# Swapping residues in a nanobody against an Acetobacter OmpA-like domain-containing protein

Target sequence: MAFHFVPQSDQLSSGQEGELDKIVRKRPNGPLVIRGFGDAASLSAQDQSDAVRLGLLRAKRLASELSKRGVPAPTITVRSDAFGTGAKVIVP

Starting nanobody, numbered sequentially along the chain: QVQLQESGGGLVQAGGSLRLSCAASGRTSSLQAMGWFRQAPGKEREFVAAVKWEDGSTYYADSVKGRFTISRDNAKNTVFLQMNSLKPEDTAVYYCAGVSYRYGADTVVPTIYWGKGTQVTVSS

Backbone model:
Amino acid sequence: MAFHFVPQSDQLSSGQEGELDKIVRKRPNGPLVIRGFGDAASLSAQDQSDAVRLGLLRAKRLASELSKRGVPAPTITVRSDAFGTGAKVIVP
Amino acid sequence: QVQLQESGGGLVQAGGSLRLSCAASGRTSSLQAMGWFRQAPGKEREFVAAVKWEDGSTYYADSVKGRFTISRDNAKNTVFLQMNSLKPEDTAVYYCAGVSYRYGADTVVPTIYWGKGTQVTVSS
Repeated sequence: MAFHFVPQSDQLSSGQEGELDKIVRKRPNGPLVIRGFGDAASLSAQDQSDAVRLGLLRAKRLASELSKRGVPAPTITVRSDAFGTGAKVIVP
Repeated sequence: QVQLQESGGGLVQAGGSLRLSCAASGRTSSLQAMGWFRQAPGKEREFVAAVKWEDGSTYYADSVKGRFTISRDNAKNTVFLQMNSLKPEDTAVYYCAGVSYRYGADTVVPTIYWGKGTQVTVSS
């Protein structure tokens, strides 16, 4: 399930509570993987460094929102990728 | 850790085409993306193109959009740069680059690997 953020930010765009609630309702008792993406446009060292940090922050934001809704933190794995936008929650 | 080797450079007339190749070896399973930079005499190295390894998404500098195409061959850990409609301003040493990520407890740090470069010369 994909999530959207304010550009260049780890702030979730509004109106996505229903998607979070759906994950909690349908969650198996297994692990979740969250991949955050950092809006990179190039392979330059600066762009990669900034973007992989943003991607990790986006993934951590979603992990926090799921934890508030009762998903146990040890079941959540976060990953980052500099390229791409938003984030995804994946049930392996 | 990761070694990158370019090939396919050479001399070509303006309007012509060249295809560069870059083969990755070593710990290639950690690569997240590969791509190309170039450096003209007296200028700083600049980004040209990249391909994301997982889904094949491509990224281009504005100066090459529509003329250059990056692609990959997953079976051989190889990326290609097809350069069409070449201009004298494209004259440079072209460097292959790759990126992998290292995770700490609350951090992620990219590592950028560089090839040795291959010369491209576009004559007018």

All structures and binding changes here are computed predictions, not measurements.

## A50→T

The binder's A50, in CDR2, rests against target loop residues L43 and F83. Is complex formation predicted to be favoured or disfavoured by A50→T?

Disfavoured, so the starting sequence remains the working design. The mutant cannot be placed reliably on the target. A branched, polar side chain may fit poorly between these hydrophobic residues.

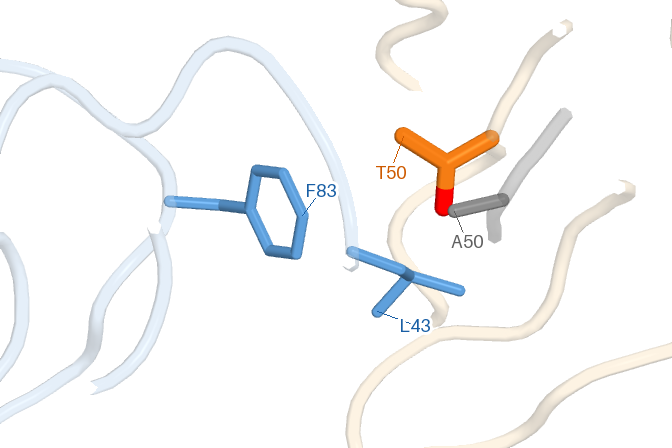
A50→T beside target L43 and F83, with the old side chain gray, the new one orange and target residues blue. Only one of the repeated predictions is pictured each time, with dashes for its possible hydrogen bonds; the text counts only contacts that most of the models share.

## Y103→W

In CDR3, Y103 lies against target strand residue R79 and hydrogen-bonds to the S80 backbone. How does Y103→W affect predicted binding strength?

It is essentially unaffected, and Y103 stays. Tryptophan touches R79 and S80, but the backbone bond disappears, as does binder Y101's bond to target Q48. The broader ring may offset those losses.

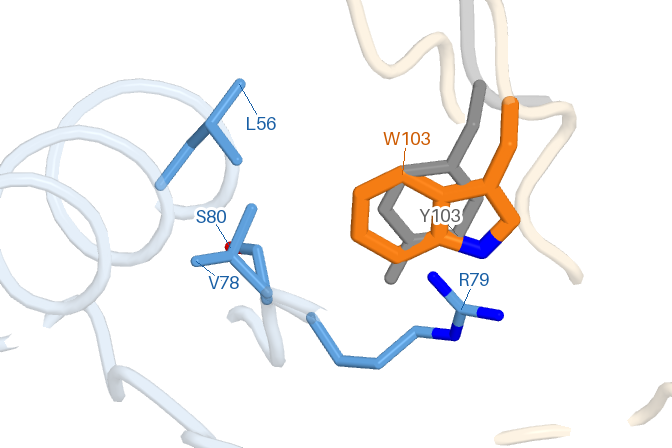
Y103→W with target L56, V78, R79 and S80.

## Y101→S

Y101, in CDR3, touches target V52 and D81 and hydrogen-bonds to Q48 and the A82 backbone. Does Y101→S reduce the predicted affinity?

Yes, and the swap is dropped. No dependable binding arrangement emerges. Serine keeps a hydroxyl but is probably too short to bridge the target's helix and the stretch around D81.

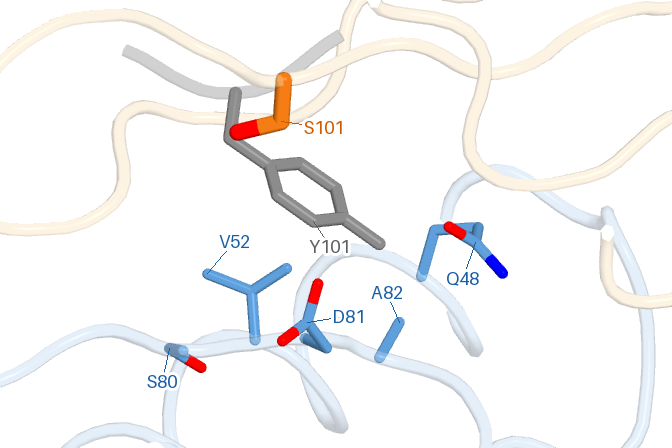
Y101→S with target Q48, V52, D81 and A82.

## Q32→A

CDR1's Q32 only grazes target D81. Does Q32→A weaken or strengthen the modelled grip?

It strengthens it, and this mutant becomes the working design. Alanine has no consistent target contact, while binder D106 gains a backbone hydrogen bond with target K60. Trimming a marginal side chain may let the loops settle better.

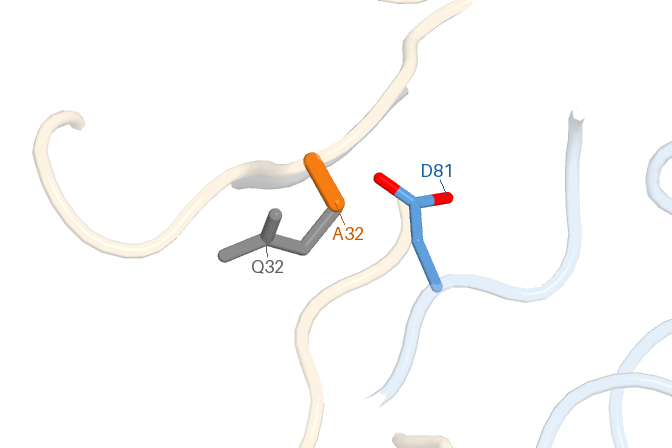
Q32→A near target D81.

## V99→T

V99, in CDR3, sits against target L43 and Q48. Suppose V99→T were introduced: what would happen to predicted binding?

It would probably weaken, so V99 stays. Threonine retains Q48 but loses L43, and the hydrogen bonds from binder Y101 to Q48 and D106 to K60 vanish. With shape nearly unchanged, the likely problem is a hydroxyl beside a hydrophobic leucine.

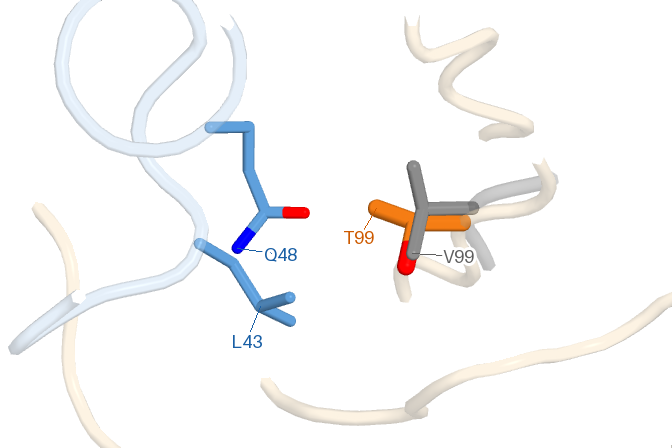
V99→T with target L43 and Q48.

## W53→L

CDR2's W53 makes no lasting contact with the target. Do the predictions favour or disfavour complex formation after W53→L?

They favour it, and L53 joins A32 in the working design. Leucine makes no lasting contact either, while binder K52 stops leaning on target F83 and D106 loses its backbone bond with K60. These contacts do not explain the gain.

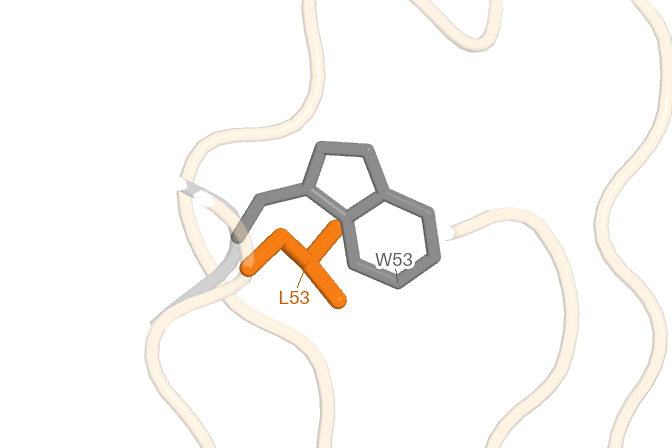
W53→L, with no target residue near enough to draw.

## Y101→S alongside A32 and L53

Binder Y101 still touches target V52 and D81 and bonds to Q48 and the A82 backbone. What is the impact of Y101→S on computed binding strength now?

It decreases sharply, and tyrosine stays. Again the complex cannot be modelled with confidence, suggesting that the adopted swaps cannot replace the ring's reach.

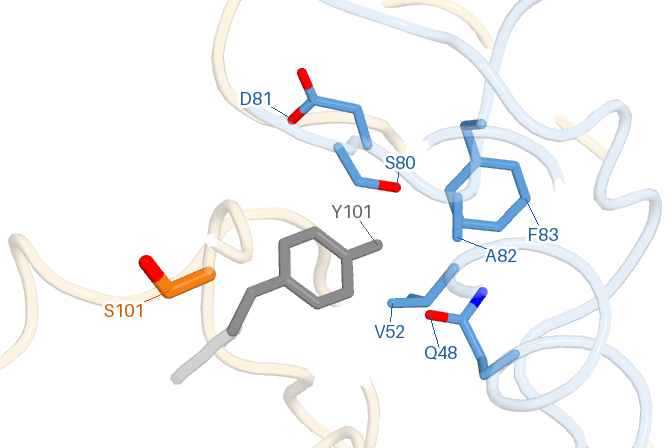
Y101→S with target Q48, V52, D81, A82 and F83.

## A97→L

At the base of CDR3, A97 just brushes target L43. Does A97→L lower the expected affinity?

Yes, greatly, so A97 stays. Leucine makes fuller contact with L43, and binder K52 regains target F83. The added contacts do not account for the loss, though a bulkier residue might strain the loop's base.

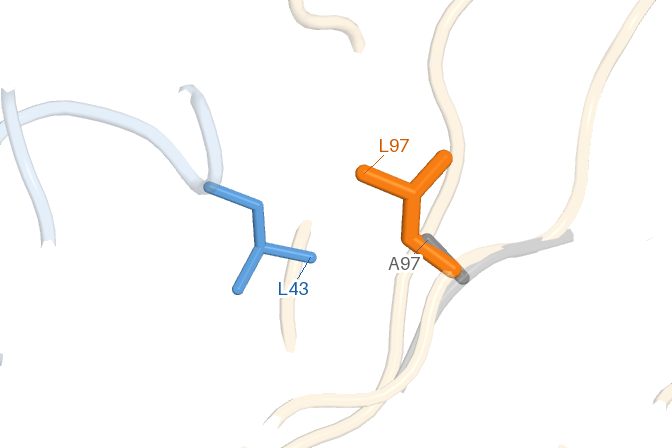
A97→L beside target L43.

## Y59→N

In CDR2, Y59 covers target loop residues A41 and F83. Is Y59→N predicted to loosen or tighten the grip?

It loosens it, and the swap is set aside. Asparagine keeps F83 but misses A41. Binder Y101 loses target D81, although I112 picks up Q48. A small amide probably replaces the broad ring poorly.

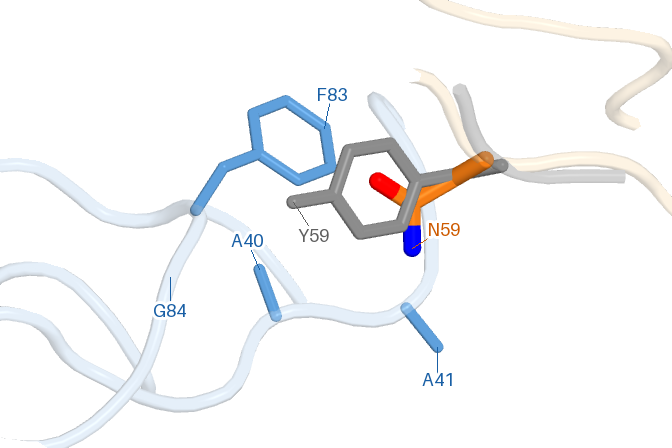
Y59→N with target A40, A41, F83 and G84.

## Y59→L

Suppose the same tyrosine, against target A41 and F83, underwent Y59→L. What would modelled binding do?

It would likely weaken a great deal, so Y59 remains. Leucine touches both partners, and binder K52 gains a salt bridge to target D81, while Y103 and I112 add contacts. With asparagine also losing, the flat aromatic ring seems to matter beyond simple hydrophobicity.

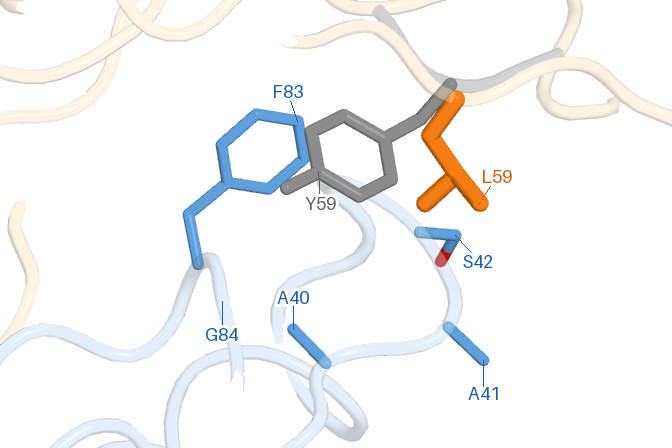
Y59→L with target A41, S42 and F83.

## P110→R

CDR3's P110 nestles against Q48, S49 and V52 on the target's helix. Is complex formation favoured or disfavoured by P110→R in the model?

Strongly disfavoured, and proline stays. Arginine keeps only Q48. Binder V99 loses Q48, and Y101 loses D81 and its A82 bond, though Y103 adds contact with S80. Proline's compact, rigid ring probably both fits the helix and braces CDR3.

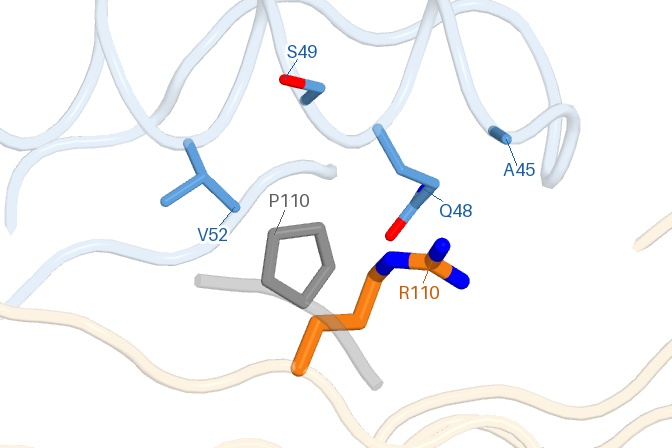
P110→R with target Q48, S49 and V52.

## I112→Y

Late in CDR3, I112 touches target A45. What does I112→Y do to predicted binding strength?

It increases, and Y112 enters the working design. Tyrosine lies against A45 and Q48 and hydrogen-bonds to the backbone of L43, S44 and A45. Binder K52 regains target F83, while V99 loses Q48. The gain likely comes from a ring delivering a hydroxyl to backbone groups that isoleucine's side chain cannot bond with.

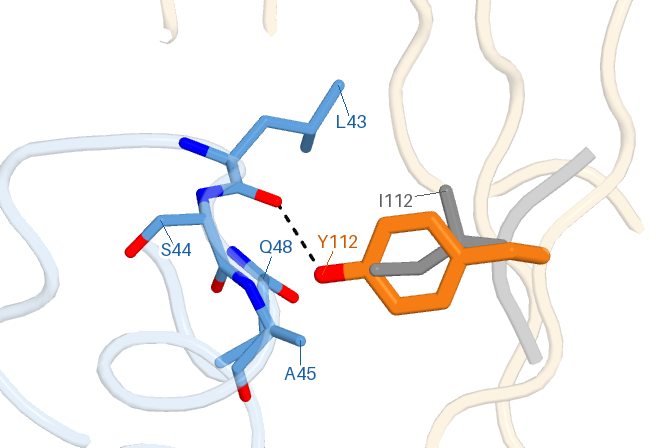
I112→Y with target L43, S44, A45 and Q48.

## Y101→A

Binder Y101 retains its contacts with target V52 and D81 and its bonds to Q48 and A82. Does Y101→A reduce the computed affinity?

Yes, so tyrosine is kept. Alanine has no persistent target contact. Binder A50 also loses F83, V108 loses L56, and Y103 loses its S80 bond. As with serine, removing the ring appears to unsettle the wider interface.

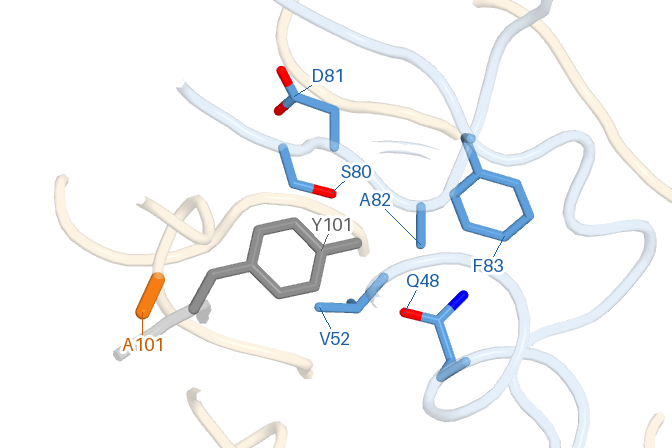
Y101→A with target Q48, V52, D81 and A82.

## V99→Q

In the working design, V99 touches only target L43. Does V99→Q weaken or strengthen the predicted grip?

It weakens it, and valine remains. Glutamine still reaches L43, but binder Y101 loses its bond to Q48 and P110 loses S49. Together with threonine, this suggests that polar groups suit the spot poorly.

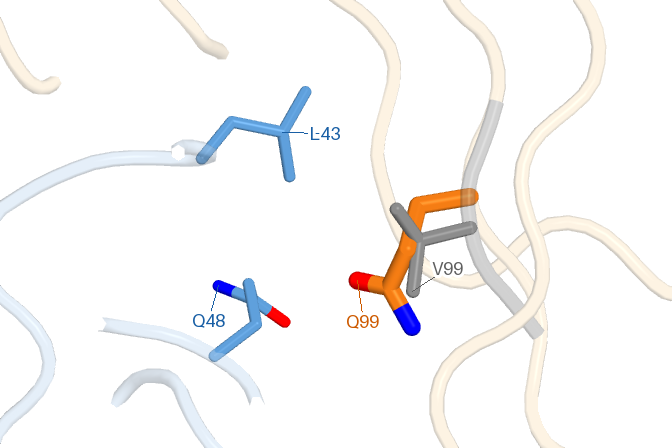
V99→Q with target L43 and Q48.

## A33→V

CDR1's A33 rests against target F83. If A33→V were introduced, what would be expected of binding?

It would probably weaken, so A33 stays. Valine reaches L43 as well as F83, but binder Y59 loses target A41 and Y101 loses D81. The extra bulk may nudge the partners out of alignment.

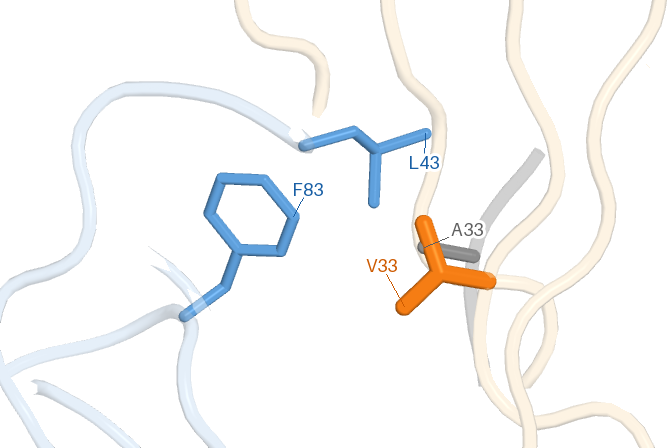
A33→V with target L43 and F83.

## K52→R

CDR2's K52 touches target F83, bonds to its backbone and lies near the similarly positive R35. Is predicted complex formation favoured or disfavoured by K52→R?

Neither, and K52 is retained. Arginine stays near R35 and F83 and trades the backbone bond for a salt bridge with D81, while binder A50 loses F83. These changes may roughly cancel.

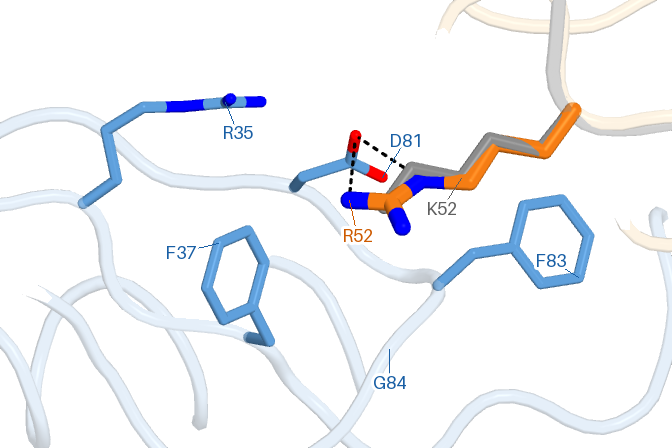
K52→R with target R35, F37, D81 and F83.

## E54→D

E54, in CDR2, forms a salt bridge with target R35, close to the negative D81. How does E54→D affect modelled binding strength?

It is about the same, so E54 stays. Aspartate preserves both charge relationships, which probably explains the tolerance. Binder K52 gains contact with target F37 and D81 but loses its F83 backbone bond.

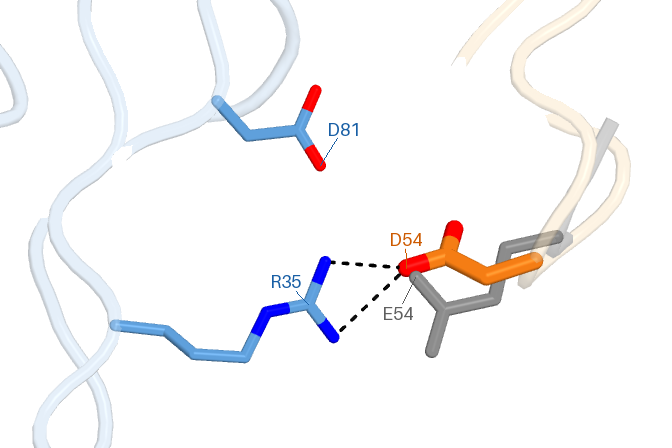
E54→D with target R35 and D81.

## What this target wants from a binder

The best design carries Q32→A + W53→L + I112→Y. It is predicted to bind far better than the start, with moderate confidence in the modelled interface.

Final sequence: QVQLQESGGGLVQAGGSLRLSCAASGRTSSLAAMGWFRQAPGKEREFVAAVKLEDGSTYYADSVKGRFTISRDNAKNTVFLQMNSLKPEDTAVYYCAGVSYRYGADTVVPTYYWGKGTQVTVSS

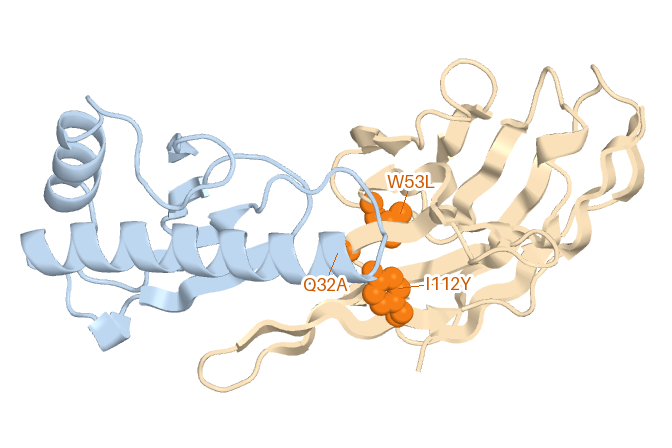
The final complex, with the target pale blue, the binder pale orange and the changed side chains as orange spheres.

The predictions favour tyrosine at three binder positions: 101 to bridge the target's helix and D81–A82, 59 to cover A41 and F83, and 112 to bond with the L43–A45 backbone. Against the helix they favour proline at 110. Around target L43 and F83 they prefer compact nonpolar residues: alanine at 33, 50 and 97, and valine at 99. Binder F37, F47 and V108 also supply hydrophobic contacts but were never varied.

There is latitude for tyrosine or tryptophan at 103, lysine or arginine at 52, and either acid at 54, opposite target R35. At the peripheral positions 32 and 53, the smaller alanine and leucine are preferred.

The predictions argue against enlarging those three alanines near L43 and F83, putting polar groups at 99, or giving up the rings at 59, 101 and 110. Extra contacts alone are a poor guide, since several mutants gain them and are still predicted to bind less well.